Design review of a nanobody against a TonB family protein

The target is a TonB family protein from Sedimenticola selenatireducens, possibly a single domain of it: MRNLYVTQLLKHIEQFKNYPLPARKRNIEGQVKVSFSLSASGILSGLQVTGGHALLNKATQRALERALPLPPSQVPVEWPIQVSFYLKYSLSM

The starting nanobody, numbered sequentially like the target rather than by an antibody scheme: QVQLVESGGGLVQPGRSLRLSCAASGYTISGRYNAWYRQAPGKQRELVASIYINGRTAYADSVKGRFTISRDNGKNTVYLQMNSLKPEDTAVYYCNVGLNDYWGQGTQVTVSS

Computed backbone of the complex, before any changes:
Amino acid sequence: MRNLYVTQLLKHIEQFKNYPLPARKRNIEGQVKVSFSLSASGILSGLQVTGGHALLNKATQRALERALPLPPSQVPVEWPIQVSFYLKYSLSM
Amino acid sequence: QVQLVESGGGLVQPGRSLRLSCAASGYTISGRYNAWYRQAPGKQRELVASIYINGRTAYADSVKGRFTISRDNGKNTVYLQMNSLKPEDTAVYYCNVGLNDYWGQGTQVTVSS
Repeated sequence: MRNLYVTQLLKHIEQFKNYPLPARKRNIEGQVKVSFSLSASGILSGLQVTGGHALLNKATQRALERALPLPPSQVPVEWPIQVSFYLKYSLSM
Repeated sequence: QVQLVESGGGLVQPGRSLRLSCAASGYTISGRYNAWYRQAPGKQRELVASIYINGRTAYADSVKGRFTISRDNGKNTVYLQMNSLKPEDTAVYYCNVGLNDYWGQGTQVTVSS
């Protein structure tokens, strides 16, 4: 179902996720949708970071910035590839 | 207050060169993603060049080999060197910092005989 490369990208980007302190202090939780088109040369276009609280959307955008450049695909991919996933912010233990 | 000021645009003949500068104030560009975008009349804004946090660069196919993005952290400035300019490079060029966090007002580049 999900492309192996998109799963790799999600795992890569998730390593850079940080829970913003202002959101933690206010118990703000949720998930943030990330979508973009990715070219063979590694260029992102049409970036959308939406669906969460403003603090979580911003934190997600910063996580993506820290994660660039994205890793190359080790499997054949039809370029450009549409990438979409959610990053979840939860305070549960 | 964050300000990004582009400069270096103008009217030039095809085949000539321009160097765009994006000077940042109230903000430090080191440790951030930087990019140049352009928008021609009647077209959508397109990414032209990126320089990543780690210093690697990427270019749109239409400008690869002709344009070079660079930055000088000591001057808090991002550059776009544009060589072998073509009429299709005519656009307003915008500086971007931090994956759409901050934008300049744009500088016009016109390439015409």

All structures and binding outcomes here are computed predictions, not measurements.

Step 1 is A58F in CDR2. For the binder carrying it, predicted association is favored over the reference, the best design so far and here the starting one. The alanine only grazes target I43, whereas the phenylalanine rests against both I43 and S41. The ring probably helps by covering a hydrophobic strand residue that a methyl group can hardly reach. A58F is carried forward.

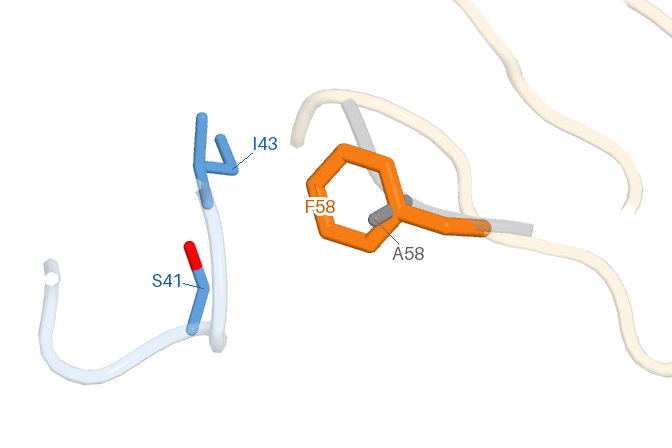
A58F beside target S41 and I43, with the old side chain gray, the new one orange and target residues blue. These views use one predicted model apiece and draw its polar contacts as dashes; the text follows the consensus of the predictions, so the two can differ.

Step 2 combines N34M in CDR1 with the reversal F58A. In this variant, predicted recognition is poorer than in the reference. Position 34 has no lasting target contact as either residue, and the alanine gives up S41 and I43. Losing the ring is the likely cost, given step 1, though N34M is not tested alone. Neither mutation is kept.

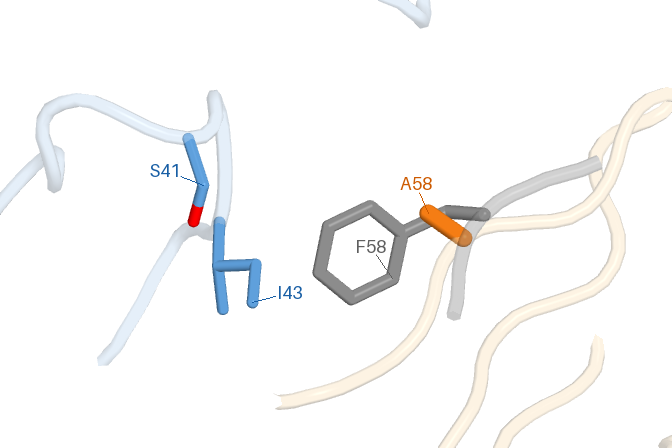
F58A with target S41 and I43.

Step 3 makes Y52D and R56E in CDR2. Versus the reference, the pair is predicted to bind far worse. Y52 lies against target loop residues L68 and P69, and R56 brushes P69; the variant cannot be placed reliably. Two carboxylates may be costly to bury near this nonpolar loop, but their effects cannot be separated. Both are dropped.

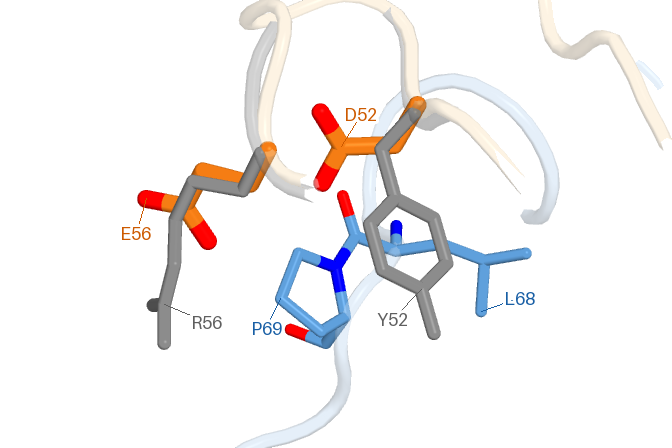
Y52D and R56E laid onto the earlier design's pose, with target L68 and P69.

Step 4 pairs Y33W in CDR1 with D101T in CDR3. For this binder, modelled association is strongly disfavored relative to the reference. Y33 contacts target E65 and L68 and has a backbone hydrogen bond with E65, while D101 hydrogen bonds to Q61 but sits near the like charge of E65. No dependable pose remains. The larger indole may not fit, or the lost aspartate may matter, and the reference stands.

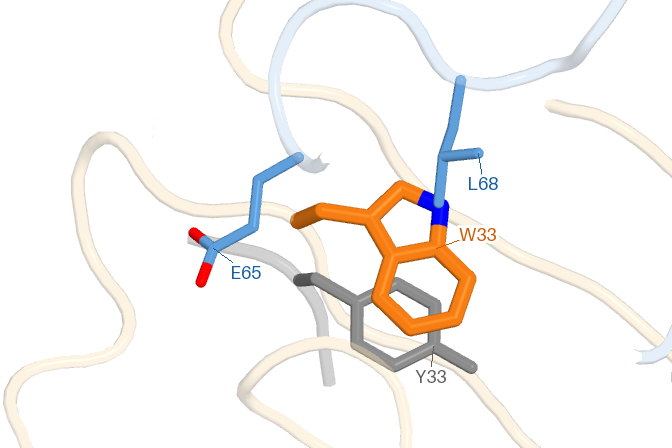
Y33W with target E65 and L68.

Step 5 introduces G98V and L99Y in CDR3. In this variant, computed recognition is much poorer than in the reference. G98 skims Q61 and E65 on the target helix, and L99 nestles against L64, E65 and L68, with a backbone hydrogen bond to Q61. The variant's placement is uncertain. Both mutations add bulk where the loop meets the helix, so crowding is plausible. Neither is retained.

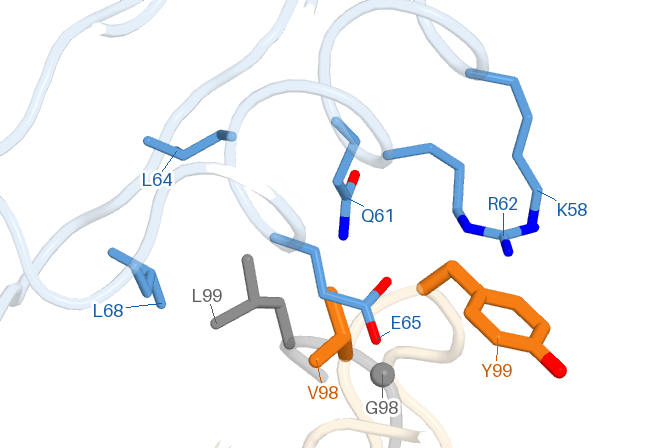
L99Y and G98V laid onto the earlier design's pose, with target K58, Q61, R62, L64, E65 and L68.

Step 6 makes I53L and N54M in CDR2. Versus the reference, this binder is expected to bind far worse. I53 touches target E65 and R66, but leucine holds only R66, and methionine loses the faint contact of N54 with L68 and P69. Moving the branch of side chain 53 away from the backbone may spoil its fit on the helix, although N54M could also be responsible. Both are discarded.

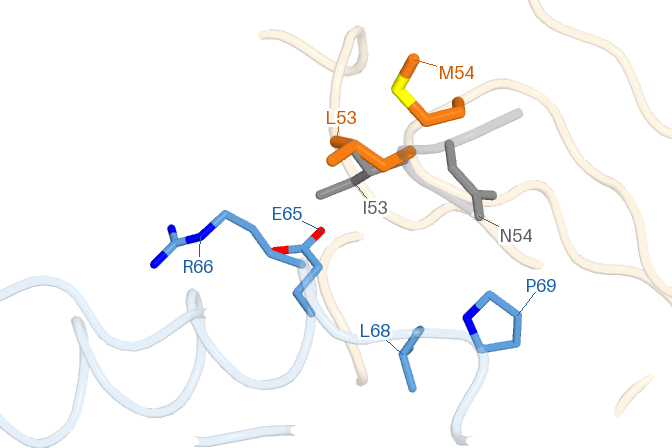
I53L and N54M with target E65, R66, L68 and P69.

Step 7 is R32L in CDR1. For the binder carrying it, predicted association is heavily disfavored relative to the reference. R32 lies along target R62 and E65 and forms a salt bridge with E65; with leucine, no credible pose emerges. The salt bridge appears to be worth more than any relief from having two arginines close together. R32 stays.

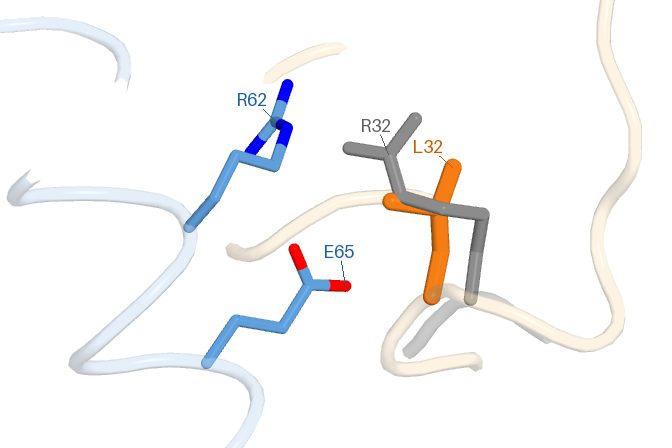
R32L with target R62 and E65.

Step 8 combines Y52K and I53V in CDR2. In this variant, predicted recognition is improved over the reference. Lysine keeps the tyrosine's contact with target P69 but releases L68, and valine, beta-branched like isoleucine, retains both E65 and R66.

The pose also shifts. Binder Y33 reaches P69, framework Y37 meets target I43 as binder L47 leaves it, and framework R45 gains a backbone hydrogen bond with S41. R32 moves clear of the like-charged target R62. The benefit may come from this reseating, and neither mutation can be credited alone. Both are carried forward.

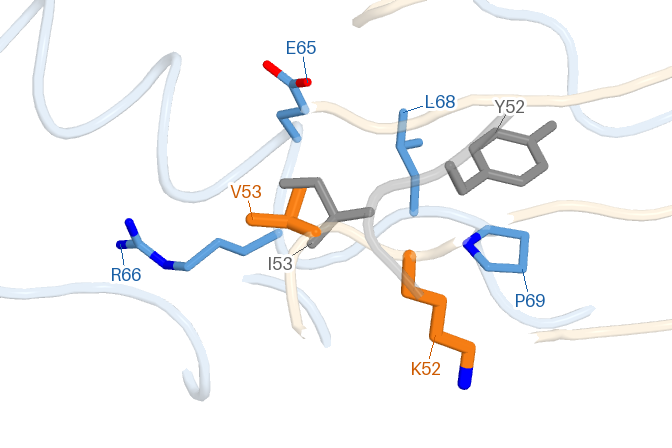
I53V and Y52K with target E65, R66, L68 and P69.

Step 9 is S50G in CDR2. Versus the reference, it is predicted to bind better. The serine just brushes target P69, the glycine has no persistent contact, and binder L47 also loses touch with P69. These contacts do not explain the gain, though removing the side chain might let neighbors settle. S50G joins the reference.

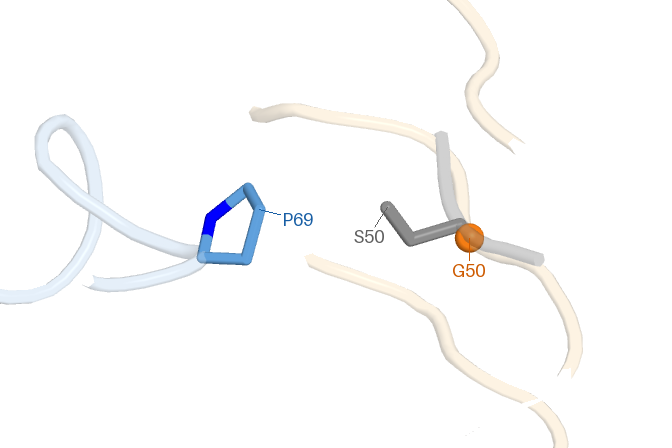
S50G with target P69.

Step 10 is G98N in CDR3. For this binder, computed association is strongly disfavored relative to the reference. The glycine lightly touches target E65 and L68, asparagine makes no stable contact, and binder Y33 loses P69. Together with step 5, this suggests that the loop needs either the small size of glycine or its backbone freedom. G98 stays.

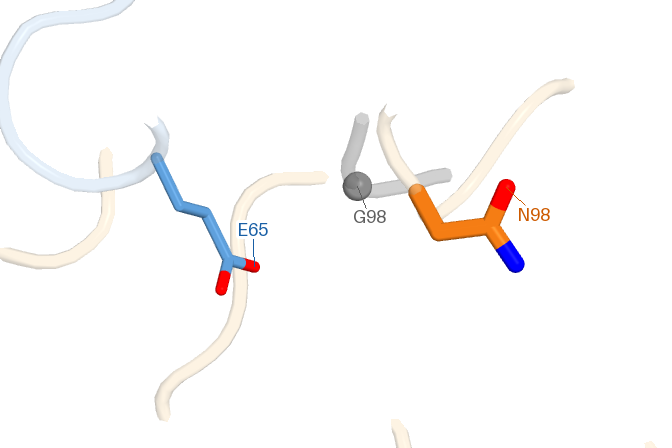
G98N with target E65.

Step 11 pairs Y27Q and N34M in CDR1. In this variant, modelled recognition is improved over the reference. Neither position engages the target consistently before or after, so the contacts offer no explanation. An indirect effect on the loop's shape is possible. N34M also appeared in step 2, but never alone, so its share is unknown. Both mutations are kept.

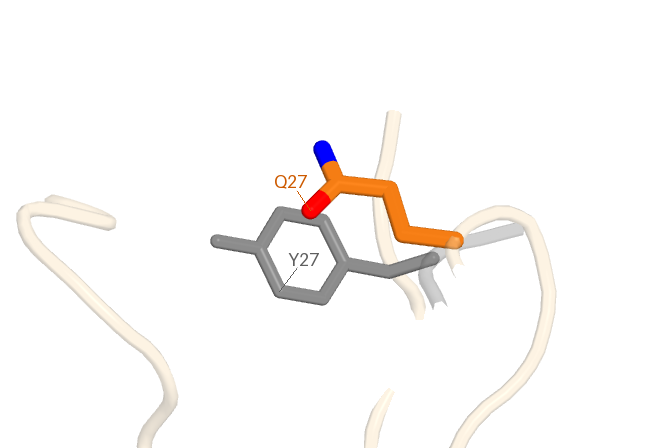
Y27Q, with no target residue close enough to be drawn.

Step 12 is D101N in CDR3. Versus the reference, it is predicted to bind about equally well. The aspartate now hydrogen bonds to the backbone of target G46, and asparagine trades that bond for contact with S45. The negative charge therefore seems dispensable, at least when a polar group of similar size replaces it. The reference keeps D101.

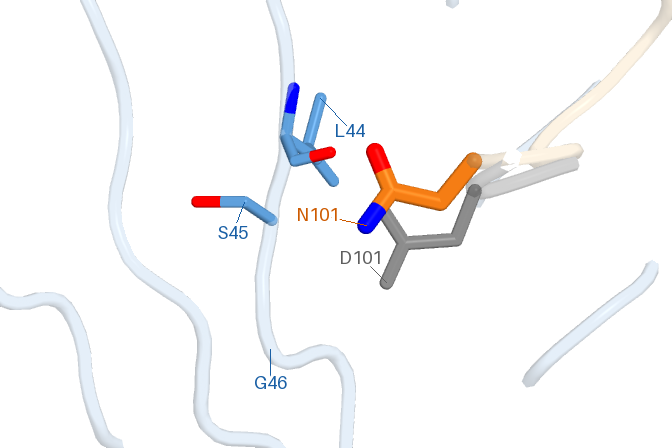
D101N with target L44, S45 and G46.

Step 13 is R32E in CDR1. For the binder carrying it, expected association is heavily disfavored relative to the reference. The mutation replaces the salt bridge to target E65 with a potentially repulsive pair of acids, and the binder has no reliable placement. Since neutral leucine also fares poorly, losing the arginine may be enough to explain both results. R32E is dropped.

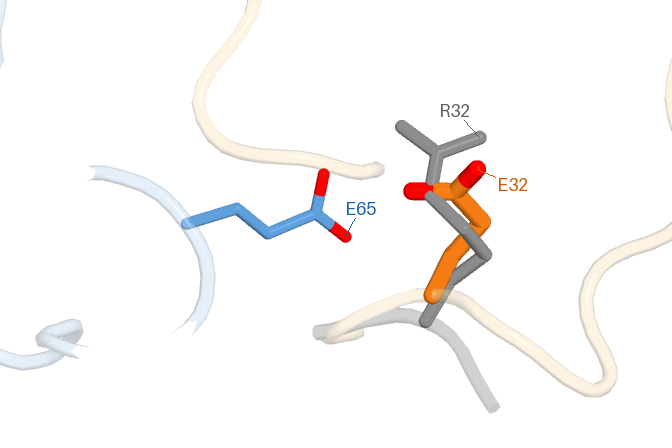
R32E laid onto the earlier design's pose, with target E65.

Step 14 introduces G98K and L99R in CDR3. In this variant, predicted recognition is much poorer than in the reference. G98 grazes target E65 and L68, while L99 fills a largely nonpolar patch formed by target L47, Q61, L64, E65 and L68. No trustworthy pose is found. Despite the nearby acid, long charged side chains probably suit neither the glycine's place nor a site lined with leucines. Neither is kept.

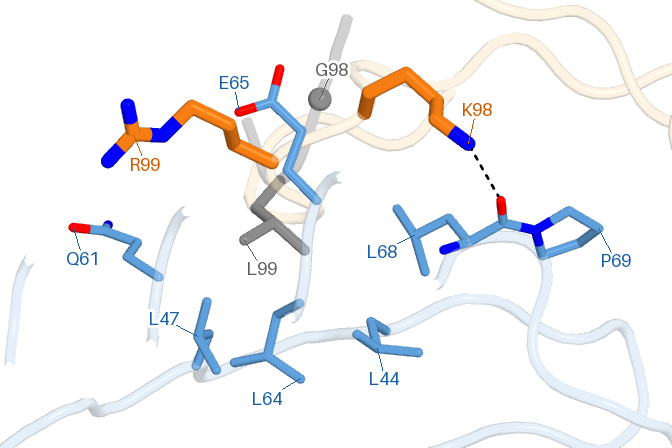
L99R and G98K with target L44, L47, Q61, L64, E65, L68 and P69.

Step 15 combines V53A in CDR2 with D101L in CDR3. Versus the reference, the pair is predicted to bind far worse. Alanine loses target E65 and R66, and leucine loses the hydrogen bond to G46 without finding another partner. Binder L99 lets go of Q61, and K52 exchanges P69 for hydrogen bonds to the backbone of R66 and L68. Those new bonds apparently cannot offset the losses, which may stem from either mutation. The reference is unchanged.

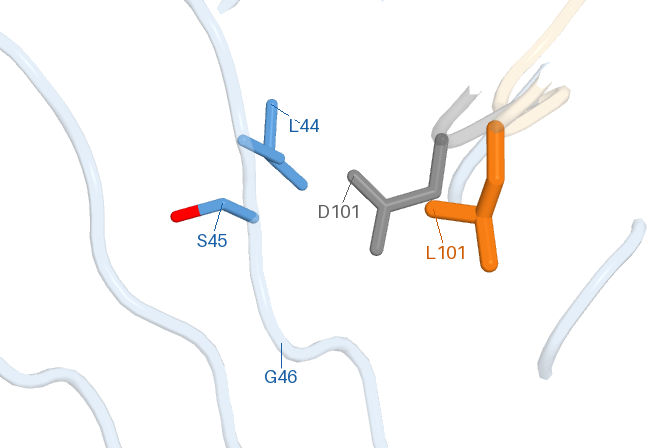
D101L with target L44, S45 and G46.

Step 16 is Y33S in CDR1. For this binder, modelled association is strongly disfavored relative to the reference. The tyrosine spans target E65, L68 and P69 and has a backbone hydrogen bond with E65, whereas serine only skims E65. Binder V53 loses E65 and R66, K52 swaps P69 for a hydrogen bond to the L68 backbone, and R32 again approaches target R62. The ring seems to position its neighbors as well as cover the target. Y33 stays.

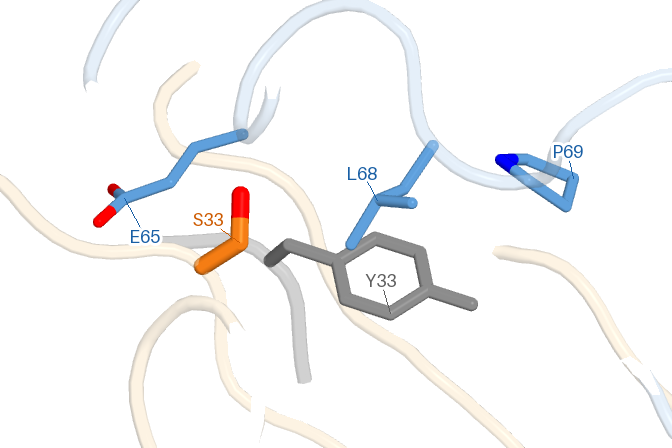
Y33S with target E65, L68 and P69.

Step 17 is G98R in CDR3. In this variant, computed recognition is much poorer than in the reference. The glycine's light contact with target E65 and L68 gives way to an uncertain pose. Arginine could in principle pair with E65, but the results at this position point to a need for glycine regardless of charge. G98R is dropped.

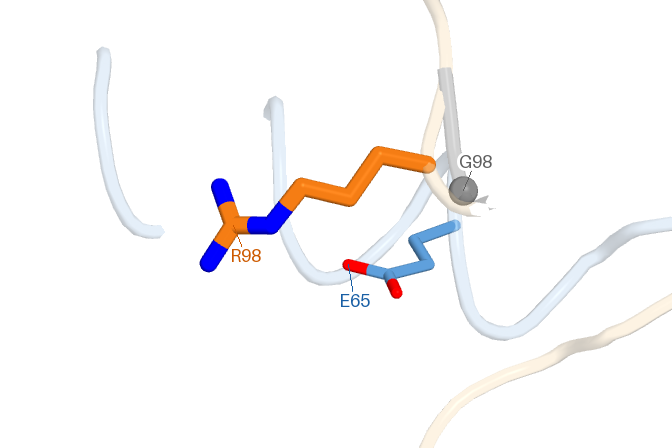
G98R with target E65.

The best design overall is the one from step 11, carrying Y27Q, N34M, S50G, Y52K, I53V and A58F. It is predicted to bind far better than the start, with a confidently modelled interface. Its sequence is: QVQLVESGGGLVQPGRSLRLSCAASGQTISGRYMAWYRQAPGKQRELVAGIKVNGRTFYADSVKGRFTISRDNGKNTVYLQMNSLKPEDTAVYYCNVGLNDYWGQGTQVTVSS

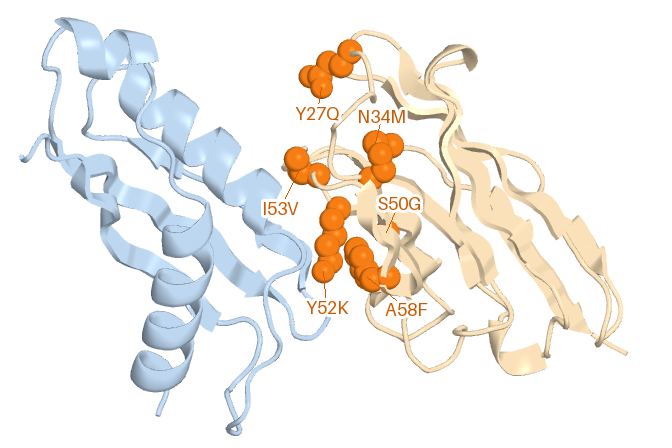
The whole final complex, with the target pale blue, the binder pale orange and side chains that differ from the start as orange spheres.

The predictions favor a binder built around target E65 and the nonpolar surface beside it. They favor arginine at binder position 32 for the salt bridge, tyrosine at 33 across E65, L68 and P69, and glycine at 98. Leucine at 99 suits the patch around target L47, L64 and L68, and a beta-branched residue at 53 suits E65 and R66, although both positions are varied only in pairs. Position 101 accepts aspartate or asparagine.

At the edges, the predictions favor phenylalanine at binder position 58, which ends up against target P69 along with K52, and glycine at 50. Framework Y37, R45 and W103 cover target I43 and, though never varied, look worth preserving. The changes to avoid are replacing R32, shrinking Y33 and adding a side chain at 98. On the weaker evidence of paired mutations, the predictions also disfavor bulkier or charged residues at 99 and acids at 52 and 56.